Side-chain changes in a minibinder against a Flavobacteriaceae DUF5929 protein

A binder covering a surface that is partly oily and partly charged must bury the hydrophobic groups while leaving each charge either water or a partner. This mostly helical site on a DUF5929 domain-containing protein from Flavobacteriaceae posed that problem, with leucines and isoleucines lying among acidic and basic side chains.

Target sequence: HHIYNTNNSILEKLQKNSSINEDENHDLRNLPATYMICYLNGFHEAKDKLELAKPLLKSYDKDIYELYKATIRILRKIKYS

Starting minibinder, 91 residues: QSEEIEVIEEVLENKDNISRPELLQDIQDALTAIFKFIIDNRLSRKDFRKLVKLIKEIADAFEDDGDDSIDELFDALEEVLVFLEEIERRQ

Predicted starting complex, target first:
Amino acid sequence: HHIYNTNNSILEKLQKNSSINEDENHDLRNLPATYMICYLNGFHEAKDKLELAKPLLKSYDKDIYELYKATIRILRKIKYS
Amino acid sequence: QSEEIEVIEEVLENKDNISRPELLQDIQDALTAIFKFIIDNRLSRKDFRKLVKLIKEIADAFEDDGDDSIDELFDALEEVLVFLEEIERRQ
Repeated sequence: HHIYNTNNSILEKLQKNSSINEDENHDLRNLPATYMICYLNGFHEAKDKLELAKPLLKSYDKDIYELYKATIRILRKIKYS
Repeated sequence: QSEEIEVIEEVLENKDNISRPELLQDIQDALTAIFKFIIDNRLSRKDFRKLVKLIKEIADAFEDDGDDSIDELFDALEEVLVFLEEIERRQ
């Protein structure tokens, strides 16, 4: 839950166009994995966080956005296959 | 050796013994372990990019409807395992 709260805080910074330092960049690499794991374990709010994150990550960091996209493709197969 | 790597190894070792209903759960366990590795380790940008490429191959295998899609999925998981072992060896 510490990582979940950290990701939420950094996501809010992205919404506000606040600058992100290198430590926060590394924490954001955890974001797709963290929200996916939380969602699979029954924390349904994590789905809303994943949807909110898409445009913000797309604008912020290409490598993190690629992980986000792969994570969503896998999540769809786990939930709907 | 980390707990994440042990989970992935166990899934790969049990490939031939997995019943059809348990297969999806074992794959989910391996994927969770891969994602936890990202959380638990501070990867270089180069290693992060490569791991993301390998995860995209897993997604590709999931989306393949061919008769050998399960074999492709386990091959992709094995590529991830080899890479994670390399990362740990450098530490």

All structures and binding effects described here were computed, and none were measured. Every mutation was in the binder, and each variant was compared with its parent, the best design up to that point.

The first mutation, p.Lys36Ile, replaced a lysine in the binder's second helix that only grazed target Ile37. Computed binding stayed about the same. Isoleucine made equally marginal contact, so its hydrophobic surface probably found little to cover.

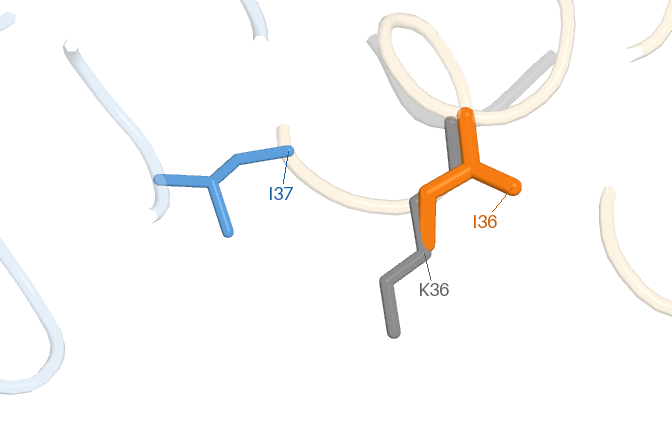
Binder p.Lys36Ile beside target Ile37, with the old side chain in gray, the new one in orange and target residues in blue. Throughout, dashed lines are the polar contacts of just the one model drawn; only those that persist from model to model count as bonds in the text.

In the third helix, p.Phe48Leu was combined with p.Phe62Arg. Phe48 had rested against target Arg29, Asp63, Ile64 and Leu67, and Phe62 against target Ile74 and Lys77. The pair was predicted to impair binding and was dropped. Leu48 reached only Arg29, while Arg62 lost Ile74 and hydrogen-bonded to target Ser81. Lost hydrophobic packing at either position could explain the decline.

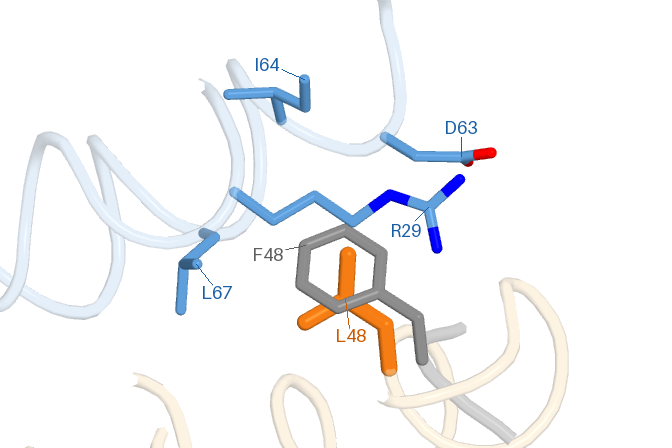
Binder p.Phe48Leu with target Arg29, Asp63, Ile64 and Leu67.

The mutations p.Arg45Asn and p.Asp60Leu removed two charges. Arg45 had formed salt bridges with target Asp61 and Asp63 and a hydrogen bond to Asn25, while lying near the like-charged Arg29. Binder Asp60 had paired with target Arg73. Predicted binding was essentially unchanged, and the parent stayed. Asn45 hydrogen-bonded to Arg29, and Leu60 merely brushed Arg73. The salt bridges may have been worth little, as is common where water competes for charges.

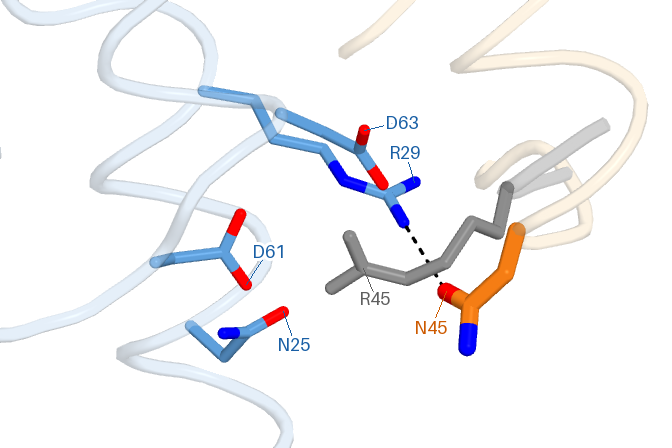
Binder p.Arg45Asn among target Asn25, Arg29, Asp61 and Asp63.

Next came p.Leu43Glu with p.Arg45Lys, altering the same arginine and a loop leucine that made a backbone hydrogen bond to target Arg29. This variant was expected to bind about as well as the parent, which was retained. Glu43 preserved the backbone bond, and Lys45 still paired with both target aspartates, which probably accounted for the tie.

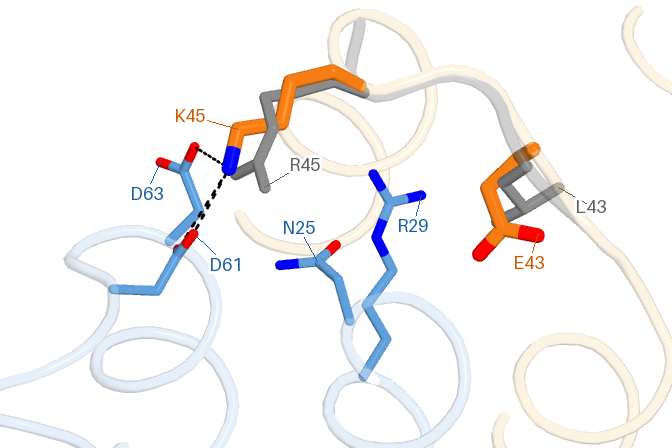
Binder p.Leu43Glu and p.Arg45Lys near target Asn25, Arg29, Asp61 and Asp63.

With p.Leu24Val, a second-helix residue that just reached target Ile78 was shortened. Computed binding held level, and the mutation was not kept. Valine had no lasting contact with the target, suggesting that the leucine had contributed little.

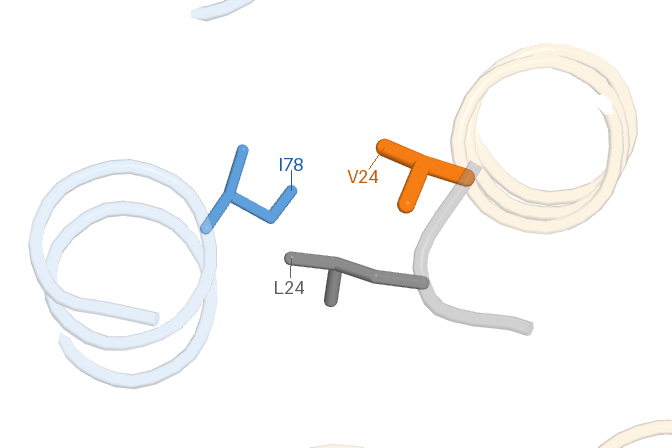
Binder p.Leu24Val beside target Ile78.

Another variant carried p.Arg45Glu and p.Ile55Asp. Arg45 had bridged to target Asp61 and Asp63, while Ile55, in the third helix, had lightly touched target Leu67, Ala70 and Ile74. Computed binding went down sharply, and the parent stood. Glu45 now faced the like charge of Asp63, and Asp55 pressed a carboxylate against Leu67. Charge repulsion and the cost of stripping water from an acid were both plausible causes.

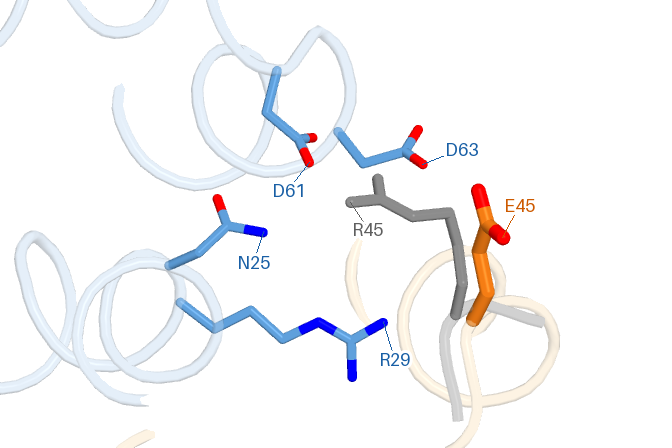
Binder p.Arg45Glu with target Asn25, Arg29, Asp61 and Asp63.

Two second-helix side chains shrank in p.Thr32Ser and p.Phe35Ala. Thr32 had leaned on target Ile37, and Phe35 on target Ala33, Met36 and Thr71. The variant was expected to be a stronger binder and became the parent. Ser32 only skimmed target Ile37 and Leu40, and Ala35 sat against Ala33 and Ile37. Binder Ile38, Ile39 and Phe62 gained contact with target Ala33, Thr34 and Ile78, respectively. Less bulk may have let the helices settle together, although neither mutation could be credited alone.

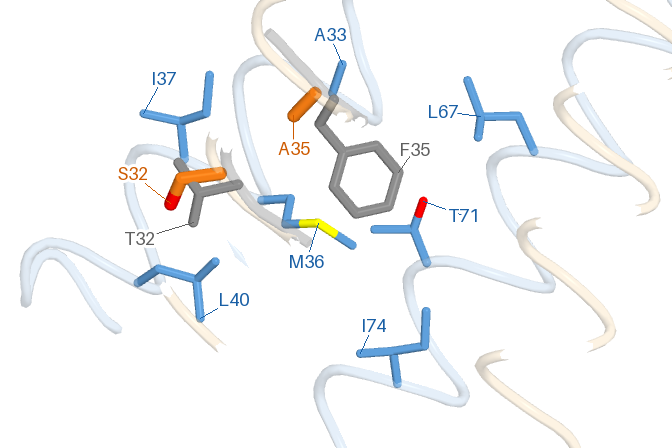
Binder p.Thr32Ser and p.Phe35Ala facing target Ala33, Met36, Ile37, Leu40 and Thr71.

On the same helix, p.Leu31Val changed a residue that lay against target Ile74. It was predicted to improve binding and was carried forward. Val31 kept Ile74 and added target Met36, so the shorter, branched side chain perhaps fitted this hydrophobic patch better. Elsewhere, binder Ala35 lost its packing, and binder Arg20 came near target Lys77 while hydrogen-bonding to Ser81.

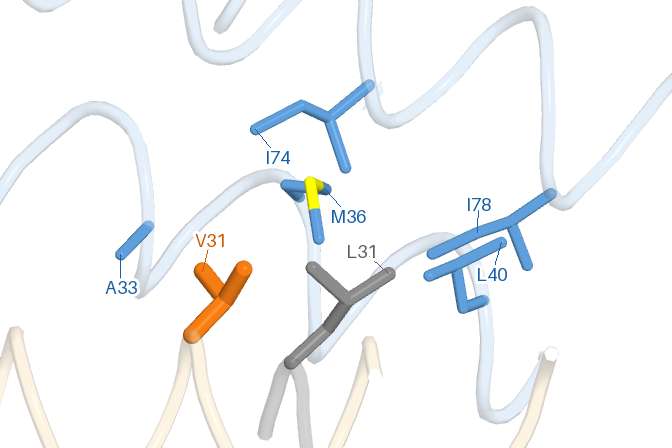
Binder p.Leu31Val among target Ala33, Met36, Leu40, Ile74 and Ile78.

The mutation p.Glu63Ser replaced a third-helix glutamate that lay along target Arg73 and Lys77 and formed a salt bridge with the former. Predicted binding hardly moved, leaving the parent in place. Serine scarcely reached either residue, so this ion pair appeared dispensable.

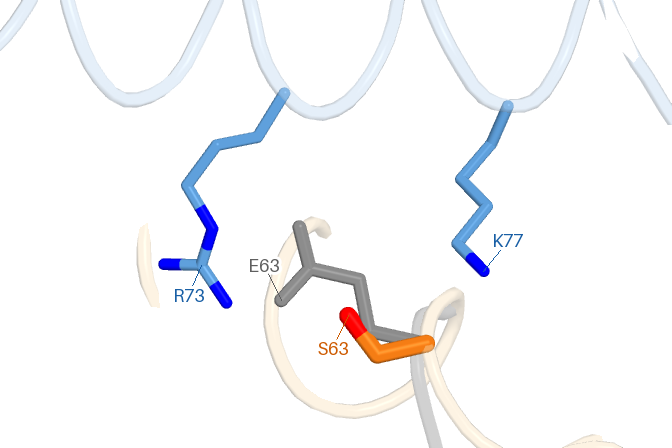
Binder p.Glu63Ser opposite target Arg73 and Lys77.

The pair p.Leu43Val and p.Phe48Arg changed the loop residue bonded to target Arg29 and the ring seated among target Arg29, Asp63, Ile64 and Leu67. This variant was expected to be a much weaker binder and was discarded. It could not be placed reliably on the target, so its contacts offered no explanation. One possibility was that arginine was poorly accommodated beside both hydrophobic residues and the positive Arg29.

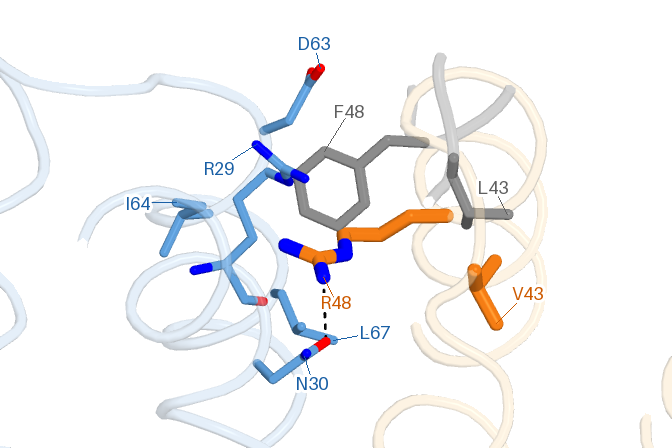
Binder p.Leu43Val and p.Phe48Arg with target Arg29, Asn30, Asp63, Ile64 and Leu67.

In p.Gln28Arg with p.Lys56Glu, the old glutamine had touched target Leu40 and the old lysine had paired with target Glu66. Computed binding was similar to the parent's, and neither mutation was adopted. Arg28 kept Leu40 and hydrogen-bonded to target Asn41, whereas Glu56 put a like charge near Glu66. The effects may have cancelled, or both may have been small.

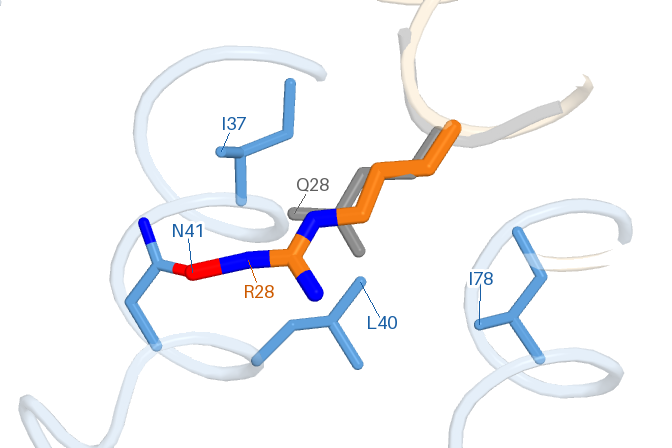
Binder p.Gln28Arg near target Ile37, Leu40, Asn41 and Ile78.

The next variant joined p.Ser32Gln, at a residue grazing target Ile37, to p.Gly66Ser, at a loop residue with no persistent target contact. No real change in binding was predicted, and the parent remained. Gln32 lay more fully against Ile37, apparently to little benefit, and Ser66 stayed out of the interface.

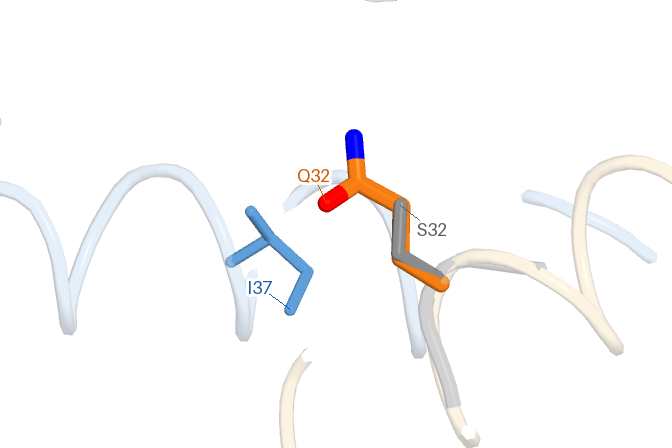
Binder p.Ser32Gln beside target Ile37.

The third helix then received p.Ala59Glu and p.Glu63Asp. Ala59 had sat against target Arg73 and Ile74, and Glu63 against target Arg73 and Lys77. Computed binding went down, and the variant was set aside. Binder Glu59 formed a salt bridge with Arg73, and binder Asp63 with Lys77, but the second helix lost packing against target Met36 and Leu40. That loss, or a carboxylate beside the hydrophobic Ile74, may have outweighed the new ion pairs.

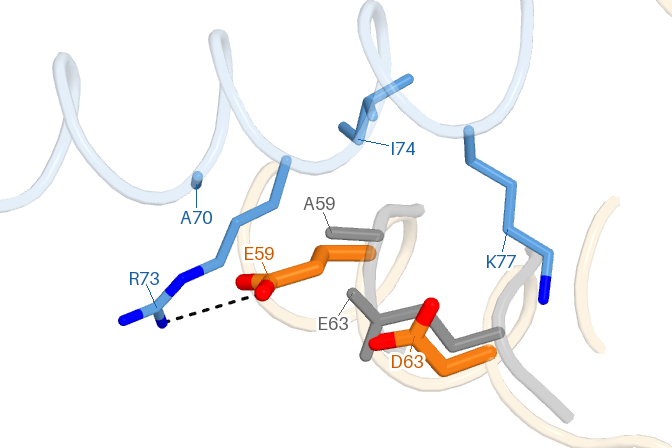
Binder p.Ala59Glu and p.Glu63Asp facing target Ala70, Arg73, Ile74 and Lys77.

The mutation p.Arg45Lys returned alongside p.Phe62Leu. Arg45 had paired with target Asp61 and Asp63, and Phe62 had covered target Ile74, Lys77 and Ile78. The variant roughly matched the parent in predicted binding and did not replace it. Lys45 only brushed target Arg29 and Asp63, while Leu62 kept Ile74 and Lys77, suggesting that an aromatic ring was not required there.

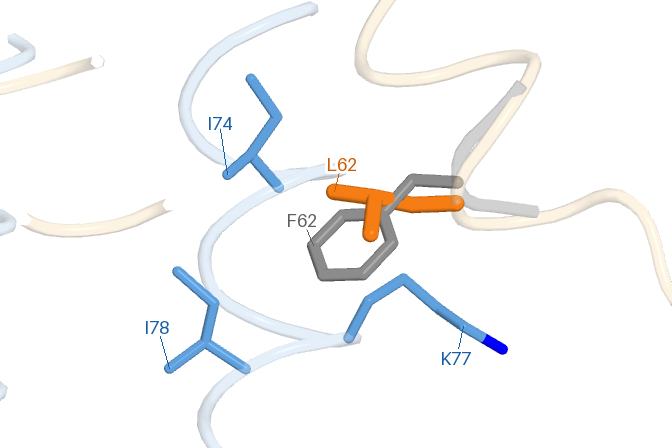
Binder p.Phe62Leu against target Ile74, Lys77 and Ile78.

With p.Asp60Glu, an acid paired with target Arg73 grew by one methylene group. Computed binding stayed level, so aspartate was retained. Glu60 made only glancing contact with Arg73, again implying that this salt bridge mattered little.

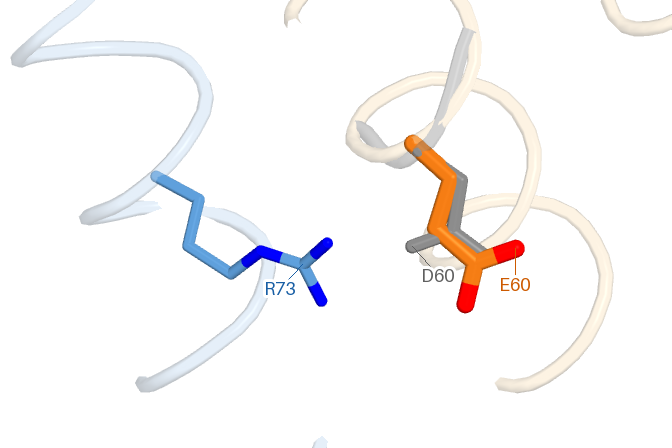
Binder p.Asp60Glu beside target Arg73.

Tried alone, p.Arg45Lys again replaced the arginine that bridged to target Asp61 and Asp63. It was predicted to be neutral and was not kept. Lys45 lost those salt bridges, and binder Gln28 gained a hydrogen bond to target Asn41. Close ion pairing at binder position 45 seemed optional.

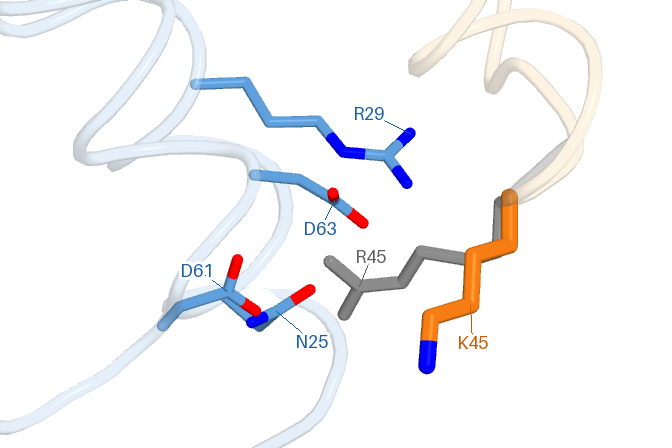
Binder p.Arg45Lys among target Asn25, Arg29, Asp61 and Asp63.

Then p.Arg20Leu was paired with p.Phe62Leu. Arg20, in the second helix, had hydrogen-bonded to target Ser81 while lying near the positive Lys77, and Phe62 had contacted target Ile74, Lys77 and Ile78. Computed binding went up, making this variant the parent. Leu20 had no stable target contact, and Leu62 kept Ile74 and Lys77. Because p.Phe62Leu had appeared earlier in a neutral variant, the gain probably came from p.Arg20Leu or from the combination. Relief of repulsion was an uncertain explanation, since other variants had separated Arg20 from Lys77 without benefit.

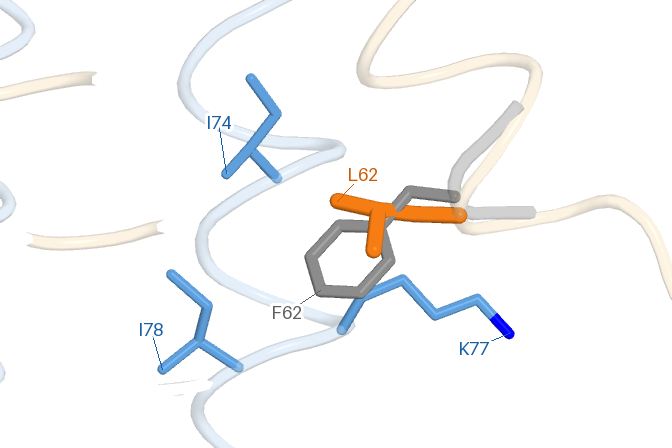
Binder p.Phe62Leu with target Ile74, Lys77 and Ile78.

The mutations p.Leu24Trp and p.Ile27Val altered neighbors on the second helix. In this parent, Leu24 rested on target Ile78, and Ile27 lightly touched target Ile74 and Ile78. The variant was expected to be a weaker binder and was dropped. Trp24 spread over target Lys77, Ile78 and Ser81, and Val27 met Ile78, while the distant binder Ile39 lost a backbone hydrogen bond to target His26. The local contacts did not explain the decline.

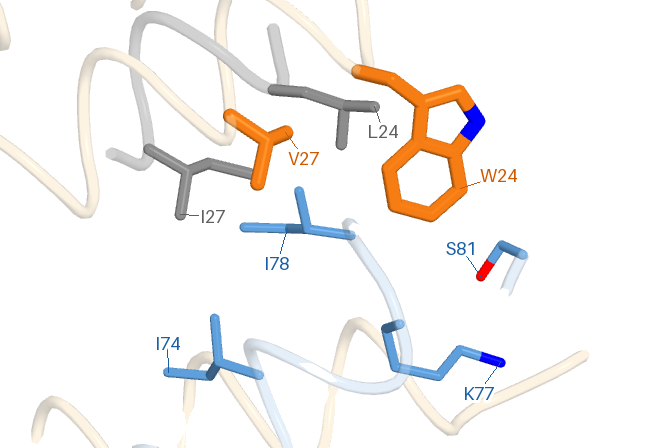
Binder p.Leu24Trp and p.Ile27Val near target Ile74, Lys77, Ile78 and Ser81.

Glutamine entered at two positions with p.Phe48Gln and p.Asp60Gln. Phe48 had nestled among target Arg29, Asp63, Ile64 and Leu67, and Asp60 had paired with target Arg73. The pair was predicted to impair binding greatly and was not adopted. Both glutamines barely reached the former partners, and binder Arg42 lost its salt bridge to target Asp23. Since other replacements of Asp60 had been tolerated, losing the Phe48 ring was the likelier cause.

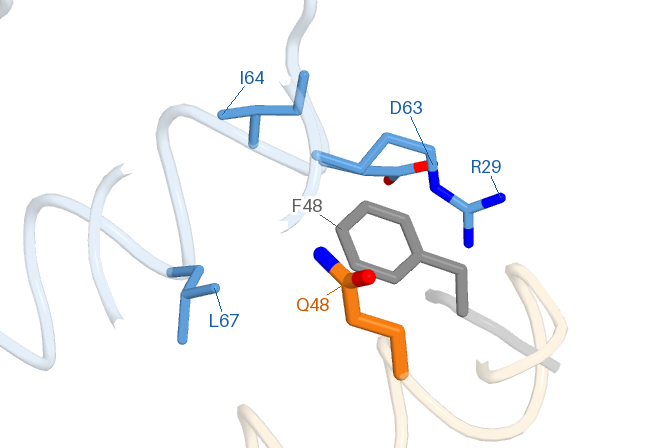
Binder p.Phe48Gln with target Arg29, Asp63, Ile64 and Leu67.

The best design overall carried p.Arg20Leu, p.Leu31Val, p.Thr32Ser, p.Phe35Ala and p.Phe62Leu. Its interface was modelled with confidence, and it was expected to be a far stronger binder than the starting design.

Final sequence: QSEEIEVIEEVLENKDNISLPELLQDIQDAVSAIAKFIIDNRLSRKDFRKLVKLIKEIADALEDDGDDSIDELFDALEEVLVFLEEIERRQ

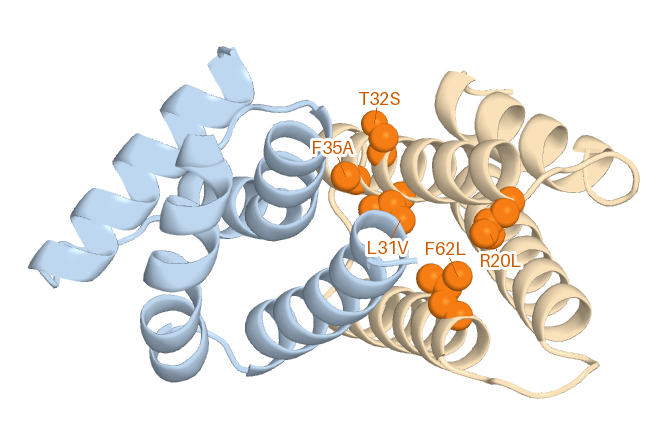
The final complex, with the target in pale blue, the binder in pale orange and side chains that differ from the start as orange spheres.

The predictions favored a binder whose second and third helices laid well-fitted hydrophobic side chains on the target. Phenylalanine at binder position 48, against target Arg29, Asp63, Ile64 and Leu67, looked most worth preserving: every variant lacking it had lower computed binding, although each carried a second mutation. Valine was favored at position 31, against target Met36 and Ile74, as was alanine at 35 together with serine at 32. Binder Val52, Ile55, Ile58, Ala59 and Leu62 covered target Leu67 and Ile74, and leucine was preferred to arginine at position 20 when paired with Leu62.

The predictions were more forgiving of the salt bridges from binder positions 45, 56, 60 and 63, each of which was lost in some variant with little net change. They argued against acids at 55 or 59, beside the target's hydrophobic residues, and against an acid at 45, facing its aspartates. Tryptophan at 24 with valine at 27 was also disfavored. Each of these cautions came from paired mutations, so the share of any single residue remained an inference.